An antibody Fv against ribosomal protein bL9

The starting design is an antibody Fv that lies along a helical stretch of its target, large ribosomal subunit protein bL9 from Lachnospira eligens. All structures and binding outcomes here are computed, not measured.

Target: MDVILLEDVKTLGKKGQIVKINDGYARNYVLPKKLGIEATAKNLNDLKLARKREEKEAAEELAAAKELAAKIKECTVTVSMKTGEGGRTFGTVSTKEVAEEAKKQLGLDIDKKKMKLDVPIKALGNYIIQIKLHKDVTAELTVKVVEK

Starting design: VH: EVQLVESGGGLVQPGRSLRLSCTASGFTFSDHYMDWVRQAPGKGLEWVAEIDNKDKIITTYYAESVKGRFTISRDDSKSIVYLQMNSLRTEDTALYYCARGSSDSKYRYFDYWGKGTTVTVSS VL: DIQMTQSPSSVSASVGDRVTITCRASQSISNYLNWYQQKPGKAPKLLIYYASSLQSGVPSRFSGSGSGTDFTLTISSLQPEDFASYFCQQNYEKPWTFGGGTKVEME

Binder residues carry HC (heavy chain) or LC (light chain), unprefixed residues are the target's, and numbering is sequential along each chain. LC Tyr32, LC Asn91, LC Tyr92 and HC Lys106 surround Arg53. Salt bridges join LC Glu93 to Lys56, LC Lys94 to Glu60, and HC Lys56 to Glu61, while HC Ile57 rests against Leu133.

The first mutant combines HC p.Ser105Glu and LC p.Tyr92Trp. The predicted outcome is a large loss of affinity. LC Tyr92 originally lies against Leu49 and Arg53 and hydrogen-bonds to both, while HC Ser105 grazes Arg53 and Glu57. The mutant cannot be placed reliably, and neither change can be blamed alone.

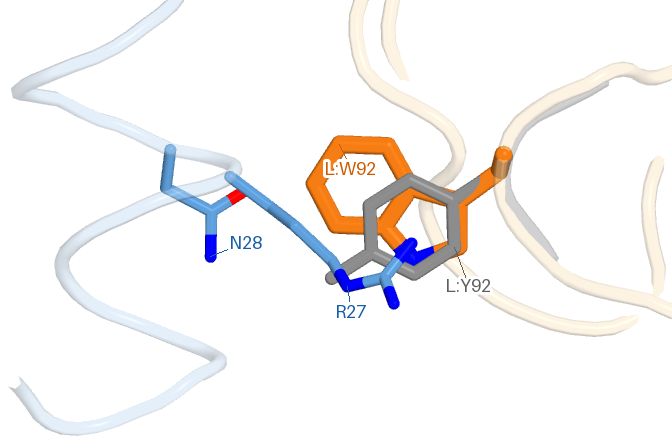
LC p.Tyr92Trp near Arg27 and Asn28, with the old binder overlaid on the new pose (old side chain gray, new orange, target blue). In every panel, a dashed line is a polar contact in that particular model; only those that persist from model to model count as bonds in the text.

Carrying HC p.Ser105Glu with LC p.Tyr92His, the binder forms a far weaker predicted interaction than the starting design. Again its position is uncertain. The shared glutamate may be repelled by Glu57, but both mutants also give up a well-connected tyrosine.

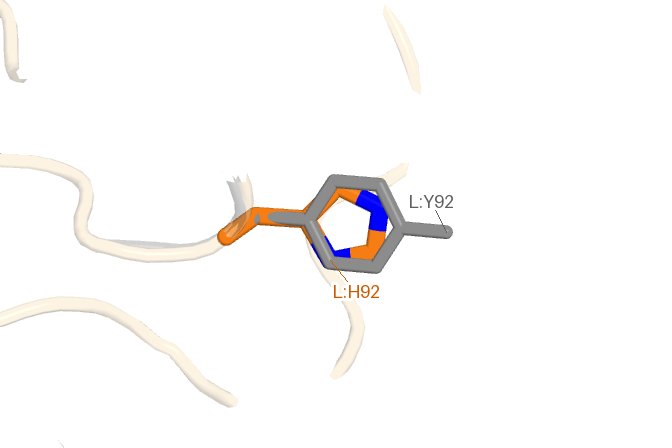
LC p.Tyr92His, with the old binder overlaid on the new pose.

With LC p.Ser30His, the binder is expected to bind far more weakly than the start. The serine hydrogen-bonds to Asp46 and touches Leu49. A ring may be too bulky here, though there is no dependable pose to inspect.

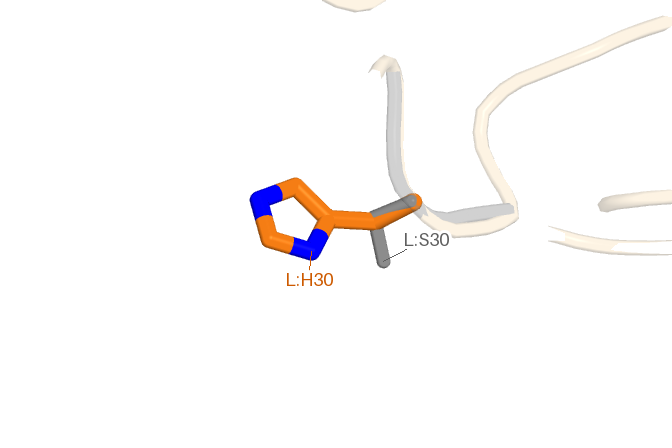
LC p.Ser30His, with the old binder superposed on the new pose.

For HC p.Ile58His, the prediction is a gain of affinity, and this mutant becomes the current lead. The isoleucine, in CDR-H2, skims Leu68 and Asp109 through Asp111; histidine only brushes Asp109. Elsewhere, HC Lys54 gains contact with Asp111 and LC Lys94 loses its bridge to Glu60. These shifts do not clearly explain the gain.

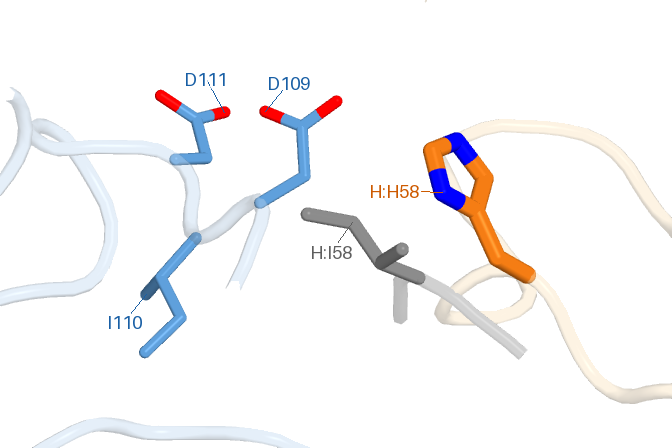
HC p.Ile58His beside Asp109, Ile110 and Asp111.

Carrying HC p.Asp52Lys, the binder roughly matches the current lead in modelled strength, and the change is not kept. Aspartate has no steady partner, whereas lysine bridges to Glu57 and Glu61. Other contacts rearrange, and HC Lys106 loses its backbone hydrogen bond to Arg53. New salt bridges need not bring a net benefit.

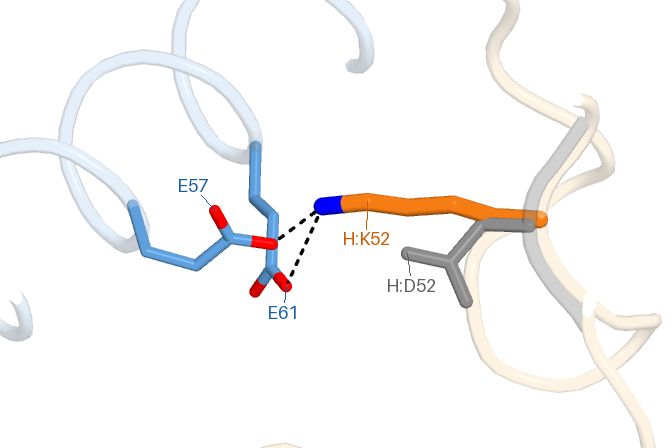
HC p.Asp52Lys with Glu57 and Glu61.

The LC p.Tyr32Phe mutant is predicted to bind about as strongly as the current lead, which stays. This CDR-L1 ring still lies on Arg53 and also meets Ala50, suggesting that the hydroxyl is dispensable.

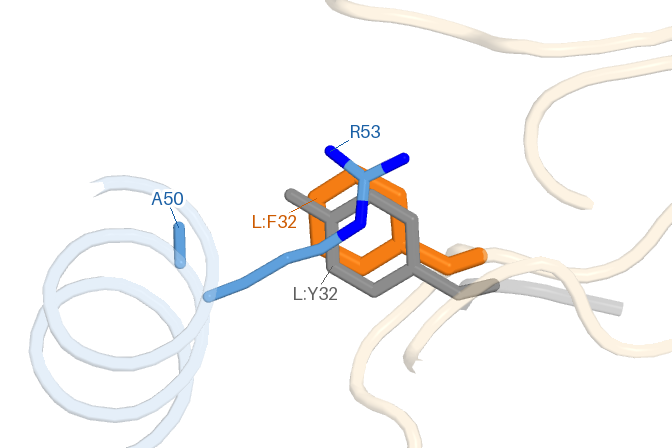
LC p.Tyr32Phe beside Ala50 and Arg53.

For HC p.Lys54Arg, predicted affinity is essentially unchanged, so lysine remains. Arginine preserves the contact with Asp111 and adds a salt bridge to Asp109. The cost of stripping water from these charges may cancel their attraction.

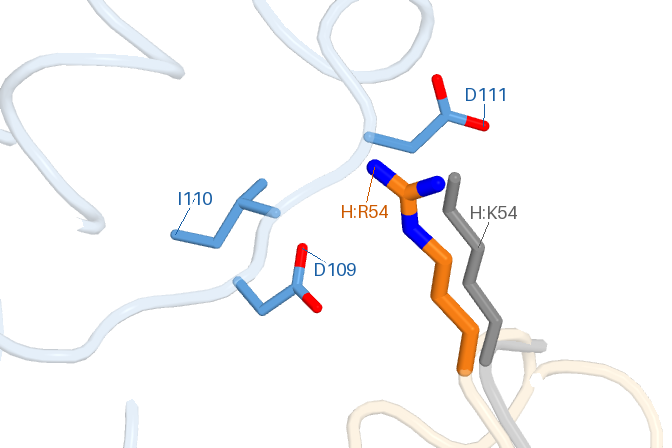
HC p.Lys54Arg near Asp109, Ile110 and Asp111.

Carrying HC p.Asp52Arg, the binder forms a stronger predicted interaction and becomes the current lead, retaining HC His58. An unpartnered aspartate gives way to a salt bridge with Glu57, while HC Arg108 loses both its own bridge to Glu57 and its close approach to the like-charged Arg53. Since lysine brings no gain here, charge alone seems insufficient. Arginine's reach and broad guanidinium group may fit this acidic patch better.

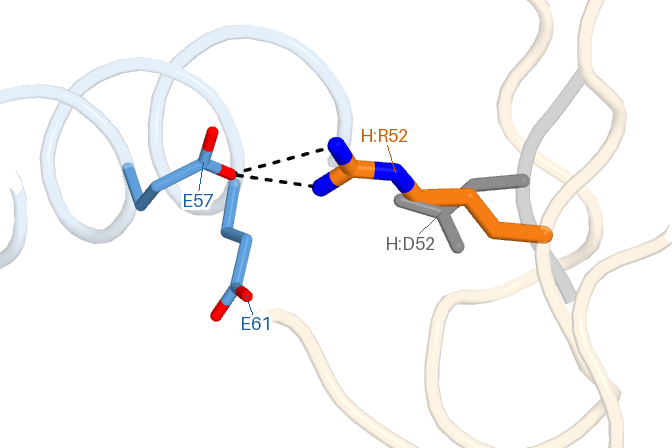
HC p.Asp52Arg with Glu57 and Glu61.

With LC p.Tyr32Ile and LC p.Asn91Asp together, the binder is expected to bind about as well as the current lead, and neither is kept. Isoleucine touches Ala50 and Arg53, as tyrosine does in this lead. Aspartate retains the backbone hydrogen bond to Arg53 and adds a salt bridge, but HC Ser105 loses its own bond to that residue. Gains and losses may offset each other.

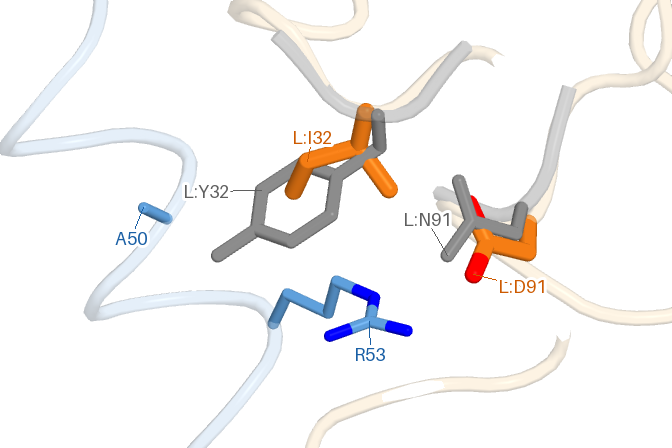
LC p.Tyr32Ile and LC p.Asn91Asp around Ala50 and Arg53.

For HC p.Ser105Tyr, the predicted outcome is a loss of affinity. In the current lead, this CDR-H3 serine hydrogen-bonds to Glu57. Tyrosine lies against Arg53 and Glu57 and keeps a backbone bond to Arg53, but the bond to Glu57 disappears, as does the one from HC Lys106 to Arg53. A small hydroxyl side chain probably suits this network better.

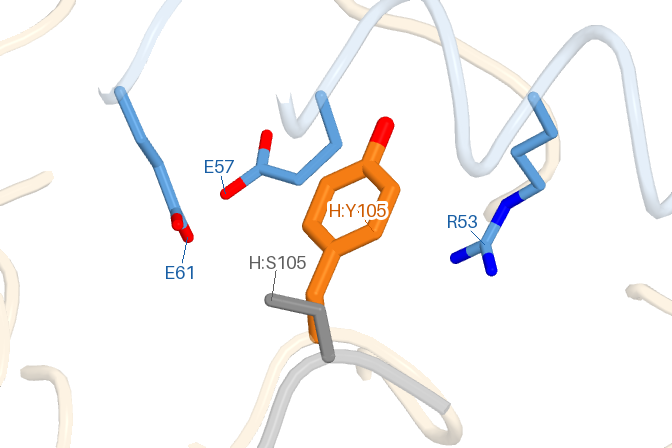
HC p.Ser105Tyr among Arg53, Glu57 and Glu61.

Carrying LC p.Tyr32Asp, the binder forms a far weaker modelled interaction than the current lead. Aspartate gains a salt bridge to Arg53 but leaves Ala50, and HC Ile57 loses contact with Ala65 and Leu68. Given that phenylalanine and isoleucine are tolerated, nonpolar surface appears to matter more here than complementary charge.

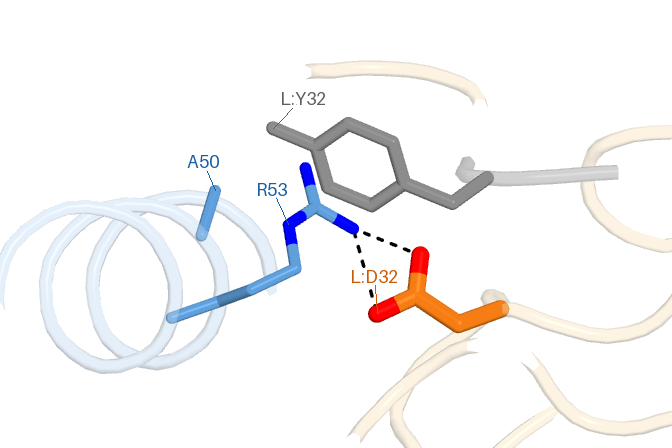
LC p.Tyr32Asp beside Ala50 and Arg53.

The mutant pairing HC p.Lys56Tyr with LC p.Tyr32Arg is predicted to bind far more weakly than the current lead. It removes the lysine that bridges to Glu61 and puts a positive charge where a ring meets Arg53. Either could be harmful, and no trustworthy pose emerges.

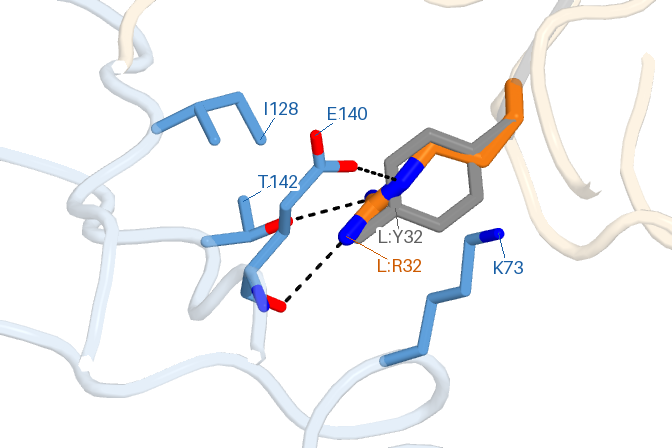
LC p.Tyr32Arg near Lys73, Ile128, Glu140 and Thr142, with the old binder overlaid on the new pose.

For HC p.Ile57Leu, computed affinity is about the same, and isoleucine stays. Both side chains nestle against Ala65, Leu68 and Leu133, so this hydrophobic patch seems to accept either shape.

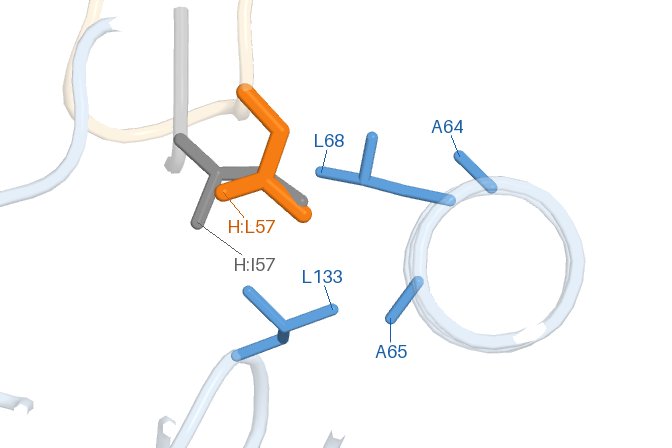
HC p.Ile57Leu with Ala64, Ala65, Leu68 and Leu133.

Carrying LC p.Asn31His, the binder forms a slightly stronger predicted interaction and becomes the current lead. Asparagine hardly reaches Asp46, whereas histidine rests against it, although LC Ser30 loses contact with Leu49. The ring's added surface may explain the small gain.

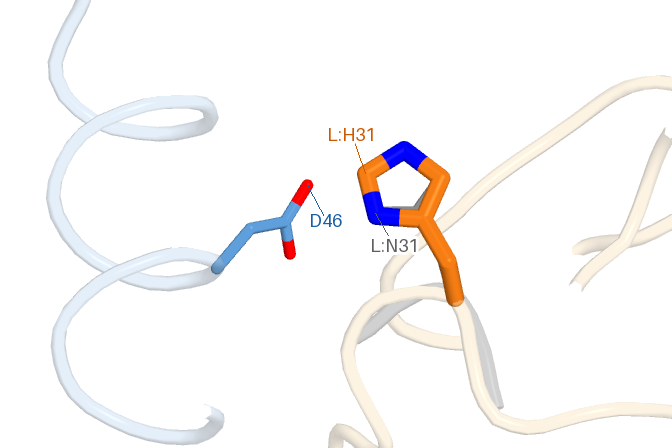
LC p.Asn31His beside Asp46.

The best design overall thus carries HC p.Asp52Arg, HC p.Ile58His and LC p.Asn31His. Its interface is confidently modelled, and it is predicted to bind far better than the start.

Final design: VH: EVQLVESGGGLVQPGRSLRLSCTASGFTFSDHYMDWVRQAPGKGLEWVAEIRNKDKIHTTYYAESVKGRFTISRDDSKSIVYLQMNSLRTEDTALYYCARGSSDSKYRYFDYWGKGTTVTVSS VL: DIQMTQSPSSVSASVGDRVTITCRASQSISHYLNWYQQKPGKAPKLLIYYASSLQSGVPSRFSGSGSGTDFTLTISSLQPEDFASYFCQQNYEKPWTFGGGTKVEME

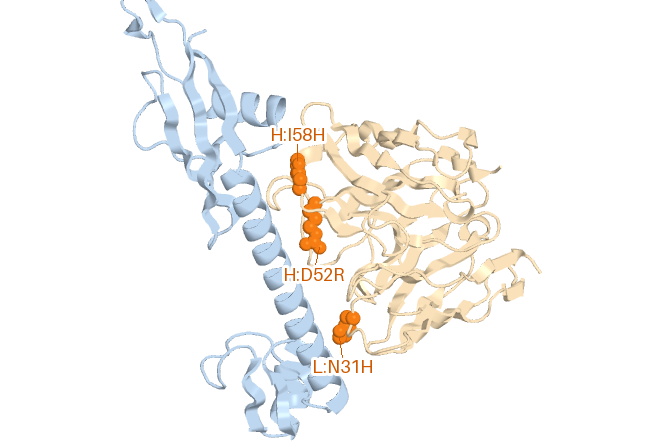
The final complex, with the target pale blue, the binder pale orange and the changed side chains as orange spheres.

The predictions favor a binder that encloses Arg53, with nonpolar bulk at LC 32, tyrosine retained at LC 92, and backbone hydrogen bonds from both CDR3 loops. They favor arginine at HC 52 facing Glu57, lysine retained at HC 56 facing Glu61, and an aliphatic side chain at HC 57 on the hydrophobic patch. Histidine suits HC 58 near Asp109 and, more modestly, LC 31 near Asp46. They argue against enlarging the serines at LC 30 and HC 105, placing a charge at LC 32, or trading nonpolar packing for an extra salt bridge.